A nanobody against ribosomal-protein-alanine N-acetyltransferase

The target is a bacterial ribosomal-protein-alanine N-acetyltransferase. The site considered here spans helix, strand and loop segments, and it mixes aromatic and aliphatic side chains with polar and charged ones.

Target sequence: MSEESWGEPTPGAFGQGLTVRRARPEDLDAIMAVETRAHHHPWQRESFAREFTLEWSRIWVVCADDEIAGFLAFWRVLDELHILDVAVHPDFQRRGIARALLQMLLALGQAHEVVAVLLEVRVSNAPALGLYKSLGFKRMGRRKRYYEDGEDAWVMCAELG

Starting nanobody (VHH) sequence: EVQLVESGGGLVQPGRSLTLSCAASGFTISRRAMGWYRQAPGKQRELVAAILGNQTNYADSVKGRFTISRDNAKNSIYLQMNSLRPEDTALYYCARIGPNPNYPNGNYWGQGTQVTVSS

Structure prediction before any mutation:
Amino acid sequence: MSEESWGEPTPGAFGQGLTVRRARPEDLDAIMAVETRAHHHPWQRESFAREFTLEWSRIWVVCADDEIAGFLAFWRVLDELHILDVAVHPDFQRRGIARALLQMLLALGQAHEVVAVLLEVRVSNAPALGLYKSLGFKRMGRRKRYYEDGEDAWVMCAELG
Amino acid sequence: EVQLVESGGGLVQPGRSLTLSCAASGFTISRRAMGWYRQAPGKQRELVAAILGNQTNYADSVKGRFTISRDNAKNSIYLQMNSLRPEDTALYYCARIGPNPNYPNGNYWGQGTQVTVSS
Repeated sequence: MSEESWGEPTPGAFGQGLTVRRARPEDLDAIMAVETRAHHHPWQRESFAREFTLEWSRIWVVCADDEIAGFLAFWRVLDELHILDVAVHPDFQRRGIARALLQMLLALGQAHEVVAVLLEVRVSNAPALGLYKSLGFKRMGRRKRYYEDGEDAWVMCAELG
Repeated sequence: EVQLVESGGGLVQPGRSLTLSCAASGFTISRRAMGWYRQAPGKQRELVAAILGNQTNYADSVKGRFTISRDNAKNSIYLQMNSLRPEDTALYYCARIGPNPNYPNGNYWGQGTQVTVSS
């Protein structure tokens, strides 16, 4: 992939009536709808709006027909990818959407000579921890009082070689 | 230990220029997203300019007037502020931007330098 096309999701990664594409600013309300339904502590709308202005930021959306079923937001920082947020609307959960998005990101990283994919996750979020471990992420550190309510984060990393 | 030390703030008349400097220690700035934030009285802290590798980003309110730059040899970033306006009055912070911009507790912050634009 060229530098100008970096961060485009690979076509055909999803089946079962689901498609994936890069998000557009017009998707902001739908992204917020997913975010507020999927997370106890959702991002603010302005935070997502800001991501559309950053050249190193990408948001992927998974669509079921005209509905946004889930999304993945990430940064490219030199030879690393930083996962910022992943969410799946409750009506579409347990279909492997989050796993598929993360697998696509790992594949993107390998195609662009990325050496690591990193994320933070609440220490209390056992389901997310299980998902990330199943994809090869390992705990590499802890950030104290990382979240606005004072909860710590695990820092996790998937090395790509 | 990570430290960021800002300098160059002051009181200036509208239309004038200032250059802010930020010296970093405890890490190499060339490998991190770095930025300038500002906080006006009664407002939330906002990103003014960011630099990552060869890429920069600016708030709409400062595009064409402000320029962020980096000197890797001095481990420093700068903010050239031209055509200053009263609404640019704020406490300006240098930051090493954390891995997730929505969690500012992952950022490292300087102490800030005051810029006051007043007639």

All structures and binding outcomes described here are computed predictions, not measurements. Residues are numbered sequentially along each chain, rather than by an antibody scheme. Every swap is in the binder, and each candidate is built on and compared with the reference, the best design so far.

1. Arg31Lys + Leu52Val + Asn105Asp alters all three binding loops, or CDRs. In the starting design, Arg31 rests on target Leu78, Leu52 lies against target Trp56 and Val77, and Asn105 touches target Tyr146 and hydrogen-bonds to the Arg145 backbone. Predicted affinity falls sharply. The candidate cannot be placed reliably on the target, so the loss cannot be traced to any one of these seemingly conservative swaps.

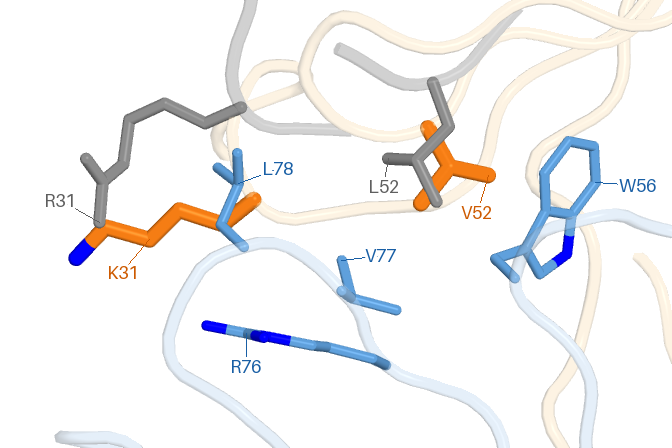
Leu52Val and Arg31Lys near target Trp56, Val77 and Leu78, with old side chains in gray, new ones in orange and target residues in blue. These views use one predicted model apiece and draw its polar contacts as dashes; some don't hold up in repeat predictions, and the text doesn't count them.

2. Pro101Tyr replaces a CDR3 proline that sits against target Trp75 and Leu84. The candidate is inferior by the score. The tyrosine instead contacts target Arg50 and Glu51, hydrogen-bonding to the latter. These polar partners may not repay the lost hydrophobic packing, and the loop may also miss proline's rigidity.

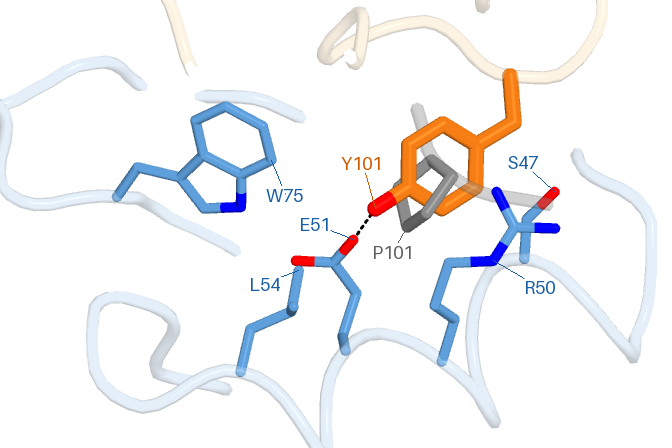
Pro101Tyr near target Arg50, Glu51 and Trp75, with the old binder laid onto the new pose.

3. Thr56Arg + Asn100Met + Tyr103Ile changes CDR2 and CDR3. Binder Thr56 only grazes target Trp56, Asn100 contacts target Leu84 and hydrogen-bonds to its backbone, and Tyr103 hydrogen-bonds to target Trp43 while lying against Tyr146 and Tyr147. By the score, the result is far inferior. No dependable binding arrangement emerges. Removing two hydrogen-bonding side chains could contribute, but the effects cannot be separated.

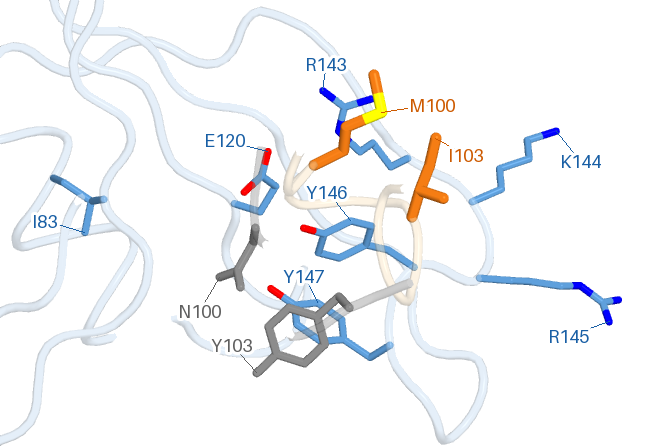
Asn100Met and Tyr103Ile near target Glu120, Tyr146 and Tyr147, with the candidate laid onto the earlier design's pose.

4. Gly98Leu adds a side chain where CDR3 just brushes target Trp75. Predicted affinity falls. The leucine hardly engages Trp75 either, while the binder shifts and its Pro99 loses target His82, Glu120 and Arg143. Despite some new packing elsewhere, the added bulk appears to displace the loop from useful contacts.

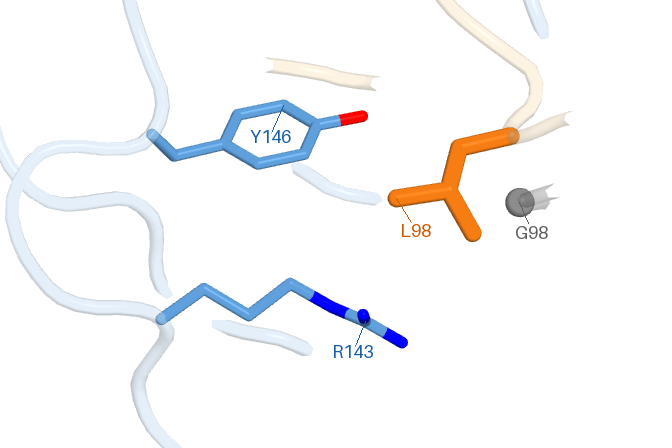
Gly98Leu with target Arg143 and Tyr146.

5. Leu52Tyr puts an aromatic ring in place of the CDR2 leucine that meets target Trp56 and Val77. This candidate is inferior to the reference by the score. The binder shifts, and the tyrosine lies on target Leu78 instead, suggesting that the ring does not fit where the leucine sits.

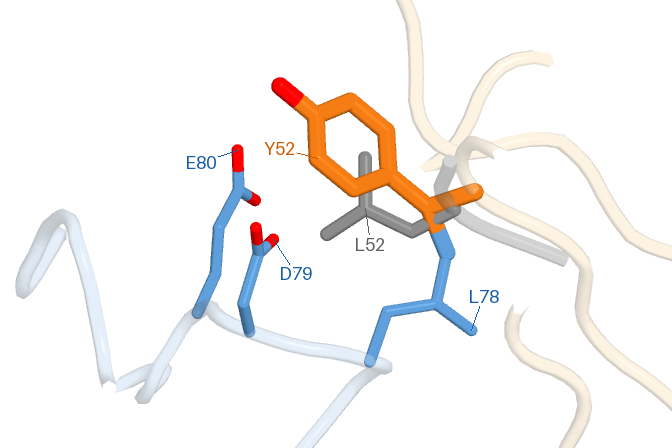
Leu52Tyr near target Leu78, Asp79 and Glu80, with the old binder laid onto the new pose.

6. Leu52His offers a smaller, more polar ring to the same target pair, Trp56 and Val77. Predicted affinity falls steeply. The binder's placement is too uncertain to read contacts from, but a plausible inference is that this hydrophobic patch prefers leucine's shape and nonpolar surface.

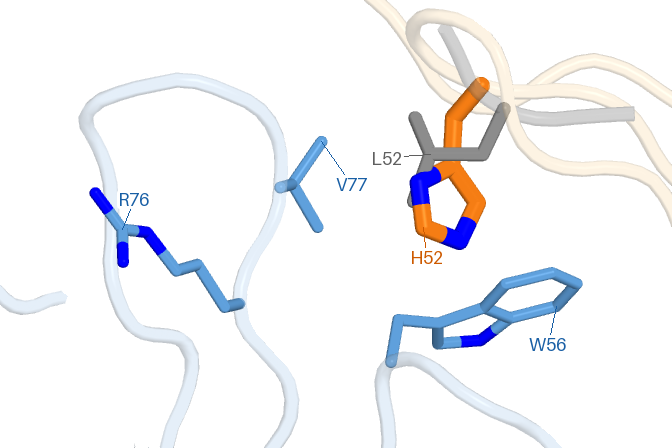
Leu52His beside target Trp56, Arg76 and Val77.

7. Gln55Ile exchanges a CDR2 glutamine that leans on target Trp56. The swap proves inferior by the score. Isoleucine keeps Trp56 and adds target Glu55, but CDR3 contacts rearrange, with binder Pro99 leaving target Arg143 and binder Asn100 trading its packing on target Leu84 for Trp43. These mixed changes do not clearly explain the loss.

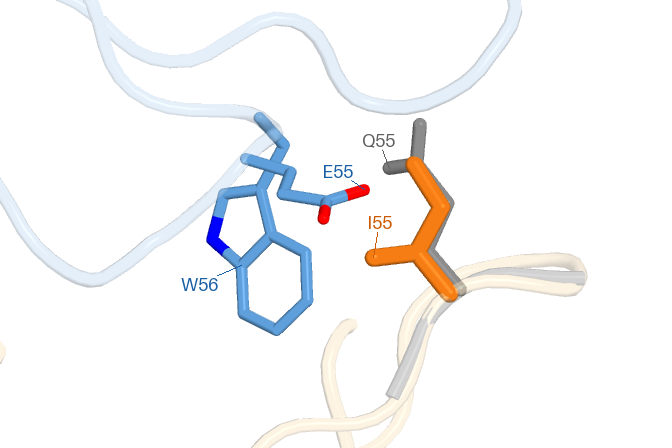
Gln55Ile beside target Glu55 and Trp56.

8. Asn57Tyr replaces a CDR2 asparagine that hydrogen-bonds to the backbone of target Thr53 and touches Leu54 and Trp56. Predicted affinity rises, and this candidate becomes the reference. The tyrosine lies against target Thr53 and Leu54, while binder Gln55 gains a hydrogen bond to target Glu3. The broad ring and that new bond probably outweigh what the asparagine provides.

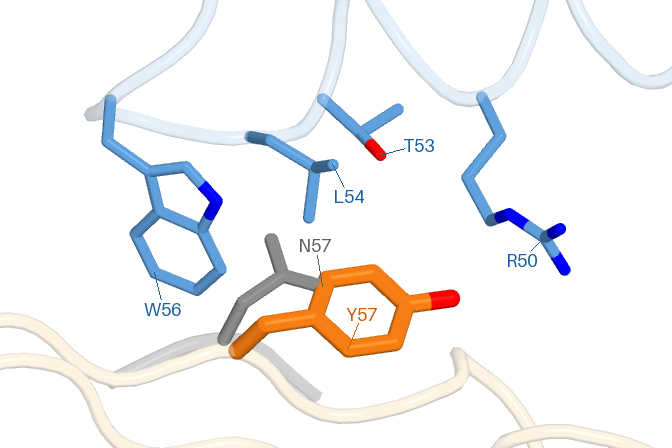
Asn57Tyr among target Arg50, Thr53, Leu54 and Trp56.

9. Asn102Phe changes a CDR3 residue that touches target Trp43 and hydrogen-bonds to Ser47. Predicted affinity is essentially unchanged, and the swap is not kept. The phenylalanine contacts target Trp43, Ser47, Glu51 and Leu84, so wider packing may roughly cancel the lost hydrogen bond.

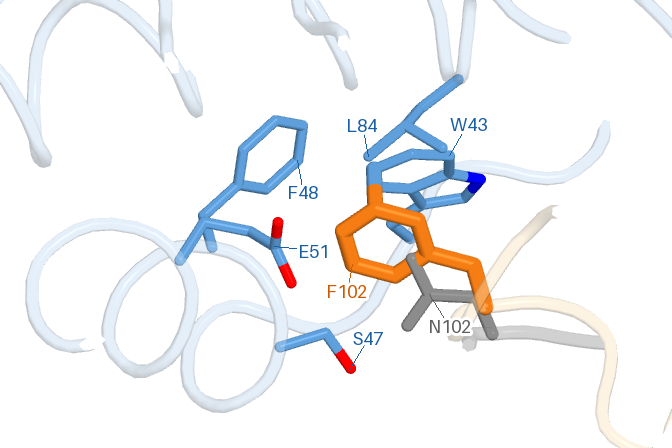
Asn102Phe among target Trp43, Ser47, Glu51 and Leu84.

10. Asn105Leu replaces the CDR3 amide that hydrogen-bonds to the backbone of target Arg145 and rests on Tyr146. By the score, the candidate is inferior. Leucine makes only glancing contact with either residue. Although similar in size, its side chain cannot hydrogen-bond, which likely accounts for the loss.

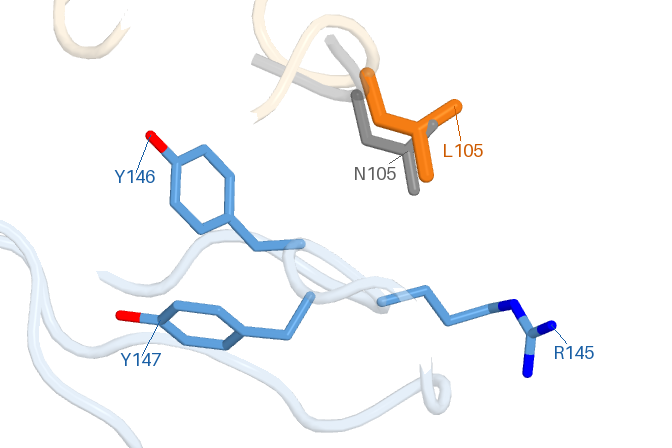
Asn105Leu beside target Arg145, Tyr146 and Tyr147.

11. Tyr103Ala trims the CDR3 side chain that hydrogen-bonds to target Trp43 and lies against Tyr146 and Tyr147. The candidate is about level with the reference, which stays in place. Alanine still touches Tyr146, and binder Pro99 and Pro101 find new hydrophobic partners. That repacking may compensate, and the tyrosine seems less important than its contacts suggest.

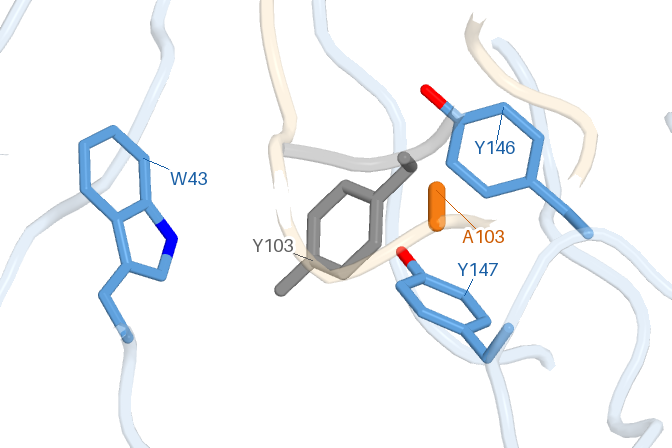
Tyr103Ala with target Trp43, Tyr146 and Tyr147.

12. Ser30Ile + Thr56Ile + Asn102Phe makes three polar positions hydrophobic. Binder Ser30 skims target Leu78, Thr56 skims target Glu55 and Trp56, and Asn102 touches target Trp43 and hydrogen-bonds to Ser47. There is a large fall in predicted affinity. Both isoleucines remain marginal contacts, and the phenylalanine meets target Trp43, Ser47 and Glu51. Since Asn102Phe alone is neutral, suspicion falls on the isoleucines or the combination, but the contacts reveal no clear cause.

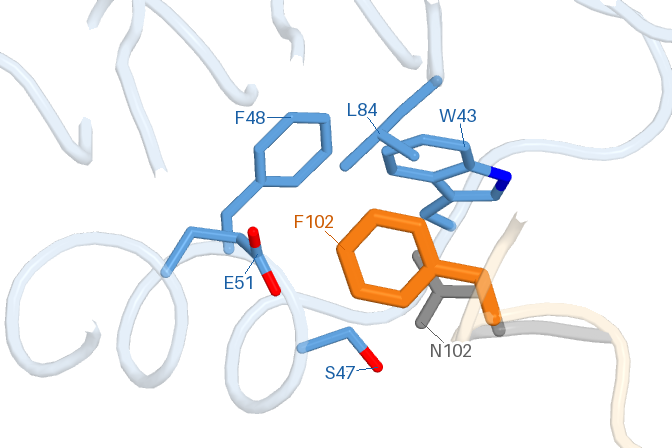
Asn102Phe with target Trp43, Ser47, Phe48 and Glu51.

13. Pro99Met puts a long, flexible side chain where a CDR3 proline touches target His82, Glu120 and Arg143. The candidate is superior by the score, so Met99 joins Tyr57 in the reference. Methionine keeps His82 and Glu120 and reaches target Leu118, Leu119 and Val155, probably covering hydrophobic surface beyond proline's reach.

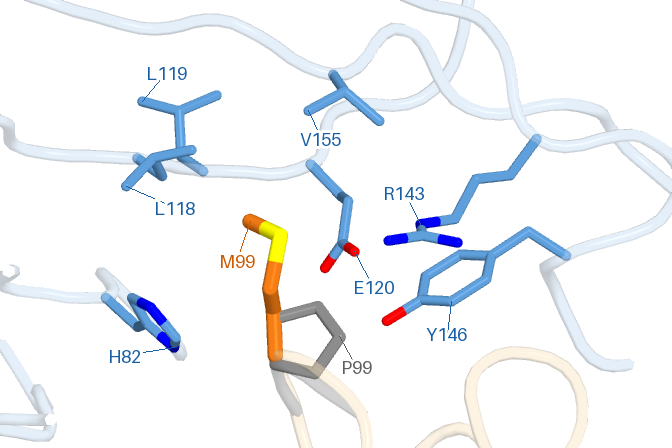
Pro99Met among target His82, Leu118, Leu119, Glu120 and Val155.

14. Tyr57Thr shrinks the CDR2 residue that now rests on target Arg50 and Leu54. Predicted affinity falls a long way, and the reference keeps its tyrosine. Threonine retains Leu54 and hydrogen-bonds to the backbone of target Thr53, much as the original asparagine does, but loses Arg50. In this setting, the ring's packing seems worth more than that bond.

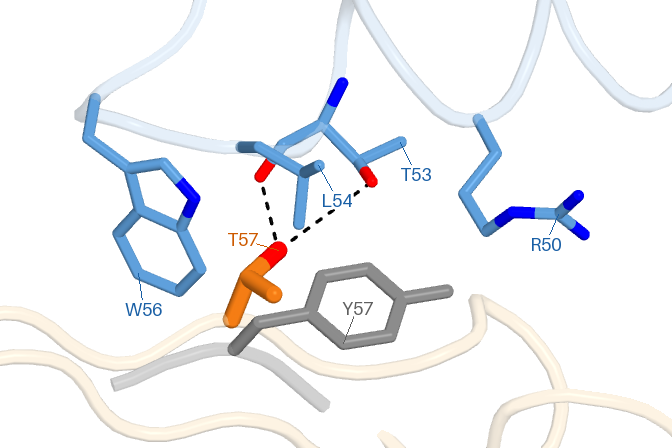
Tyr57Thr beside target Arg50, Thr53 and Leu54.

15. Tyr57Thr + Tyr103Ser + Gly106Tyr removes two rings and adds one. Binder Tyr57 rests on target Arg50 and Leu54, Tyr103 engages target Trp43, Tyr146 and Tyr147, and Gly106 scarcely reaches target Tyr146. Predicted affinity rises, and all three swaps enter the reference. The binder shifts, with Tyr106 lying against target Arg50 and hydrogen-bonding to both it and Ser47. Ser103 touches target Tyr146 and hydrogen-bonds to its backbone, while Thr57 repeats its contacts from candidate 14. Elsewhere, binder Arg31 gains a salt bridge to target Glu80, binder Ala33 meets target Trp56 and Trp75, and binder Met99 leaves target Leu118. Tyr106 may take over the Arg50 contact and so make Thr57 affordable, though neither CDR3 swap is tested alone.

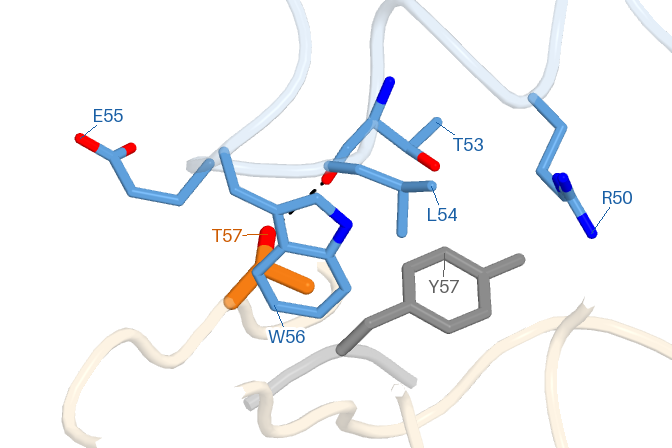
Tyr57Thr with target Arg50, Thr53, Leu54, Glu55 and Trp56.

Candidate 15 is the best design overall. It carries Asn57Thr + Pro99Met + Tyr103Ser + Gly106Tyr, is far superior to the start by the score, and has a confidently predicted interface.

Final sequence: EVQLVESGGGLVQPGRSLTLSCAASGFTISRRAMGWYRQAPGKQRELVAAILGNQTTYADSVKGRFTISRDNAKNSIYLQMNSLRPEDTALYYCARIGMNPNSPNYNYWGQGTQVTVSS

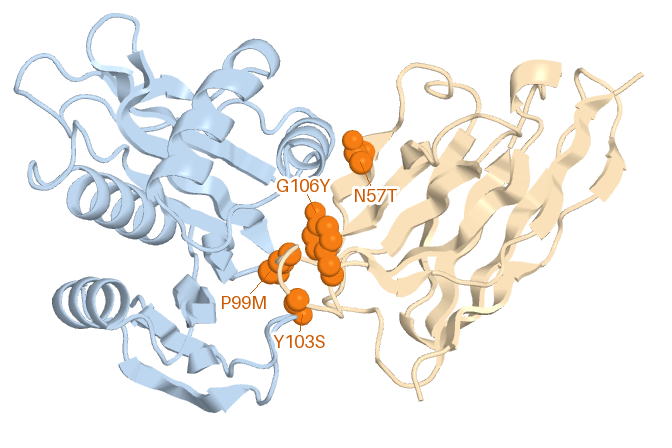
The whole final complex, with the target in pale blue, the binder in pale orange and the side chains that differ from the start as orange spheres.

The predictions favor a binder that covers target Trp56, Trp75 and Val77 with compact nonpolar side chains, here Ala33, Ala50 and Leu52. Beside that patch, binder Gln55 lies on target Trp56 and hydrogen-bonds to the Arg76 backbone, while binder Arg31 pairs with the target's acidic Asp79 and Glu80. In CDR3, they favor glycine at 98, proline at 101 and a flexible hydrophobic residue at 99, where methionine ends up against target Trp75, His82 and Leu84.

They also favor a tyrosine near target Arg50, supplied from binder position 57 or, in the final combination, from 106. Along the target loop around Tyr146, small polar side chains that can hydrogen-bond to the backbone appear suitable, and binder position 103 does not need a ring.

The predictions disfavor tyrosine or histidine at binder position 52, bulk at 98, tyrosine at 101, and branched hydrophobic replacements for Gln55 or Asn105. They also disfavor removing binder Tyr57 on its own, even though the same swap belongs to the best design, so each swap needs to be judged together with the rest of the interface.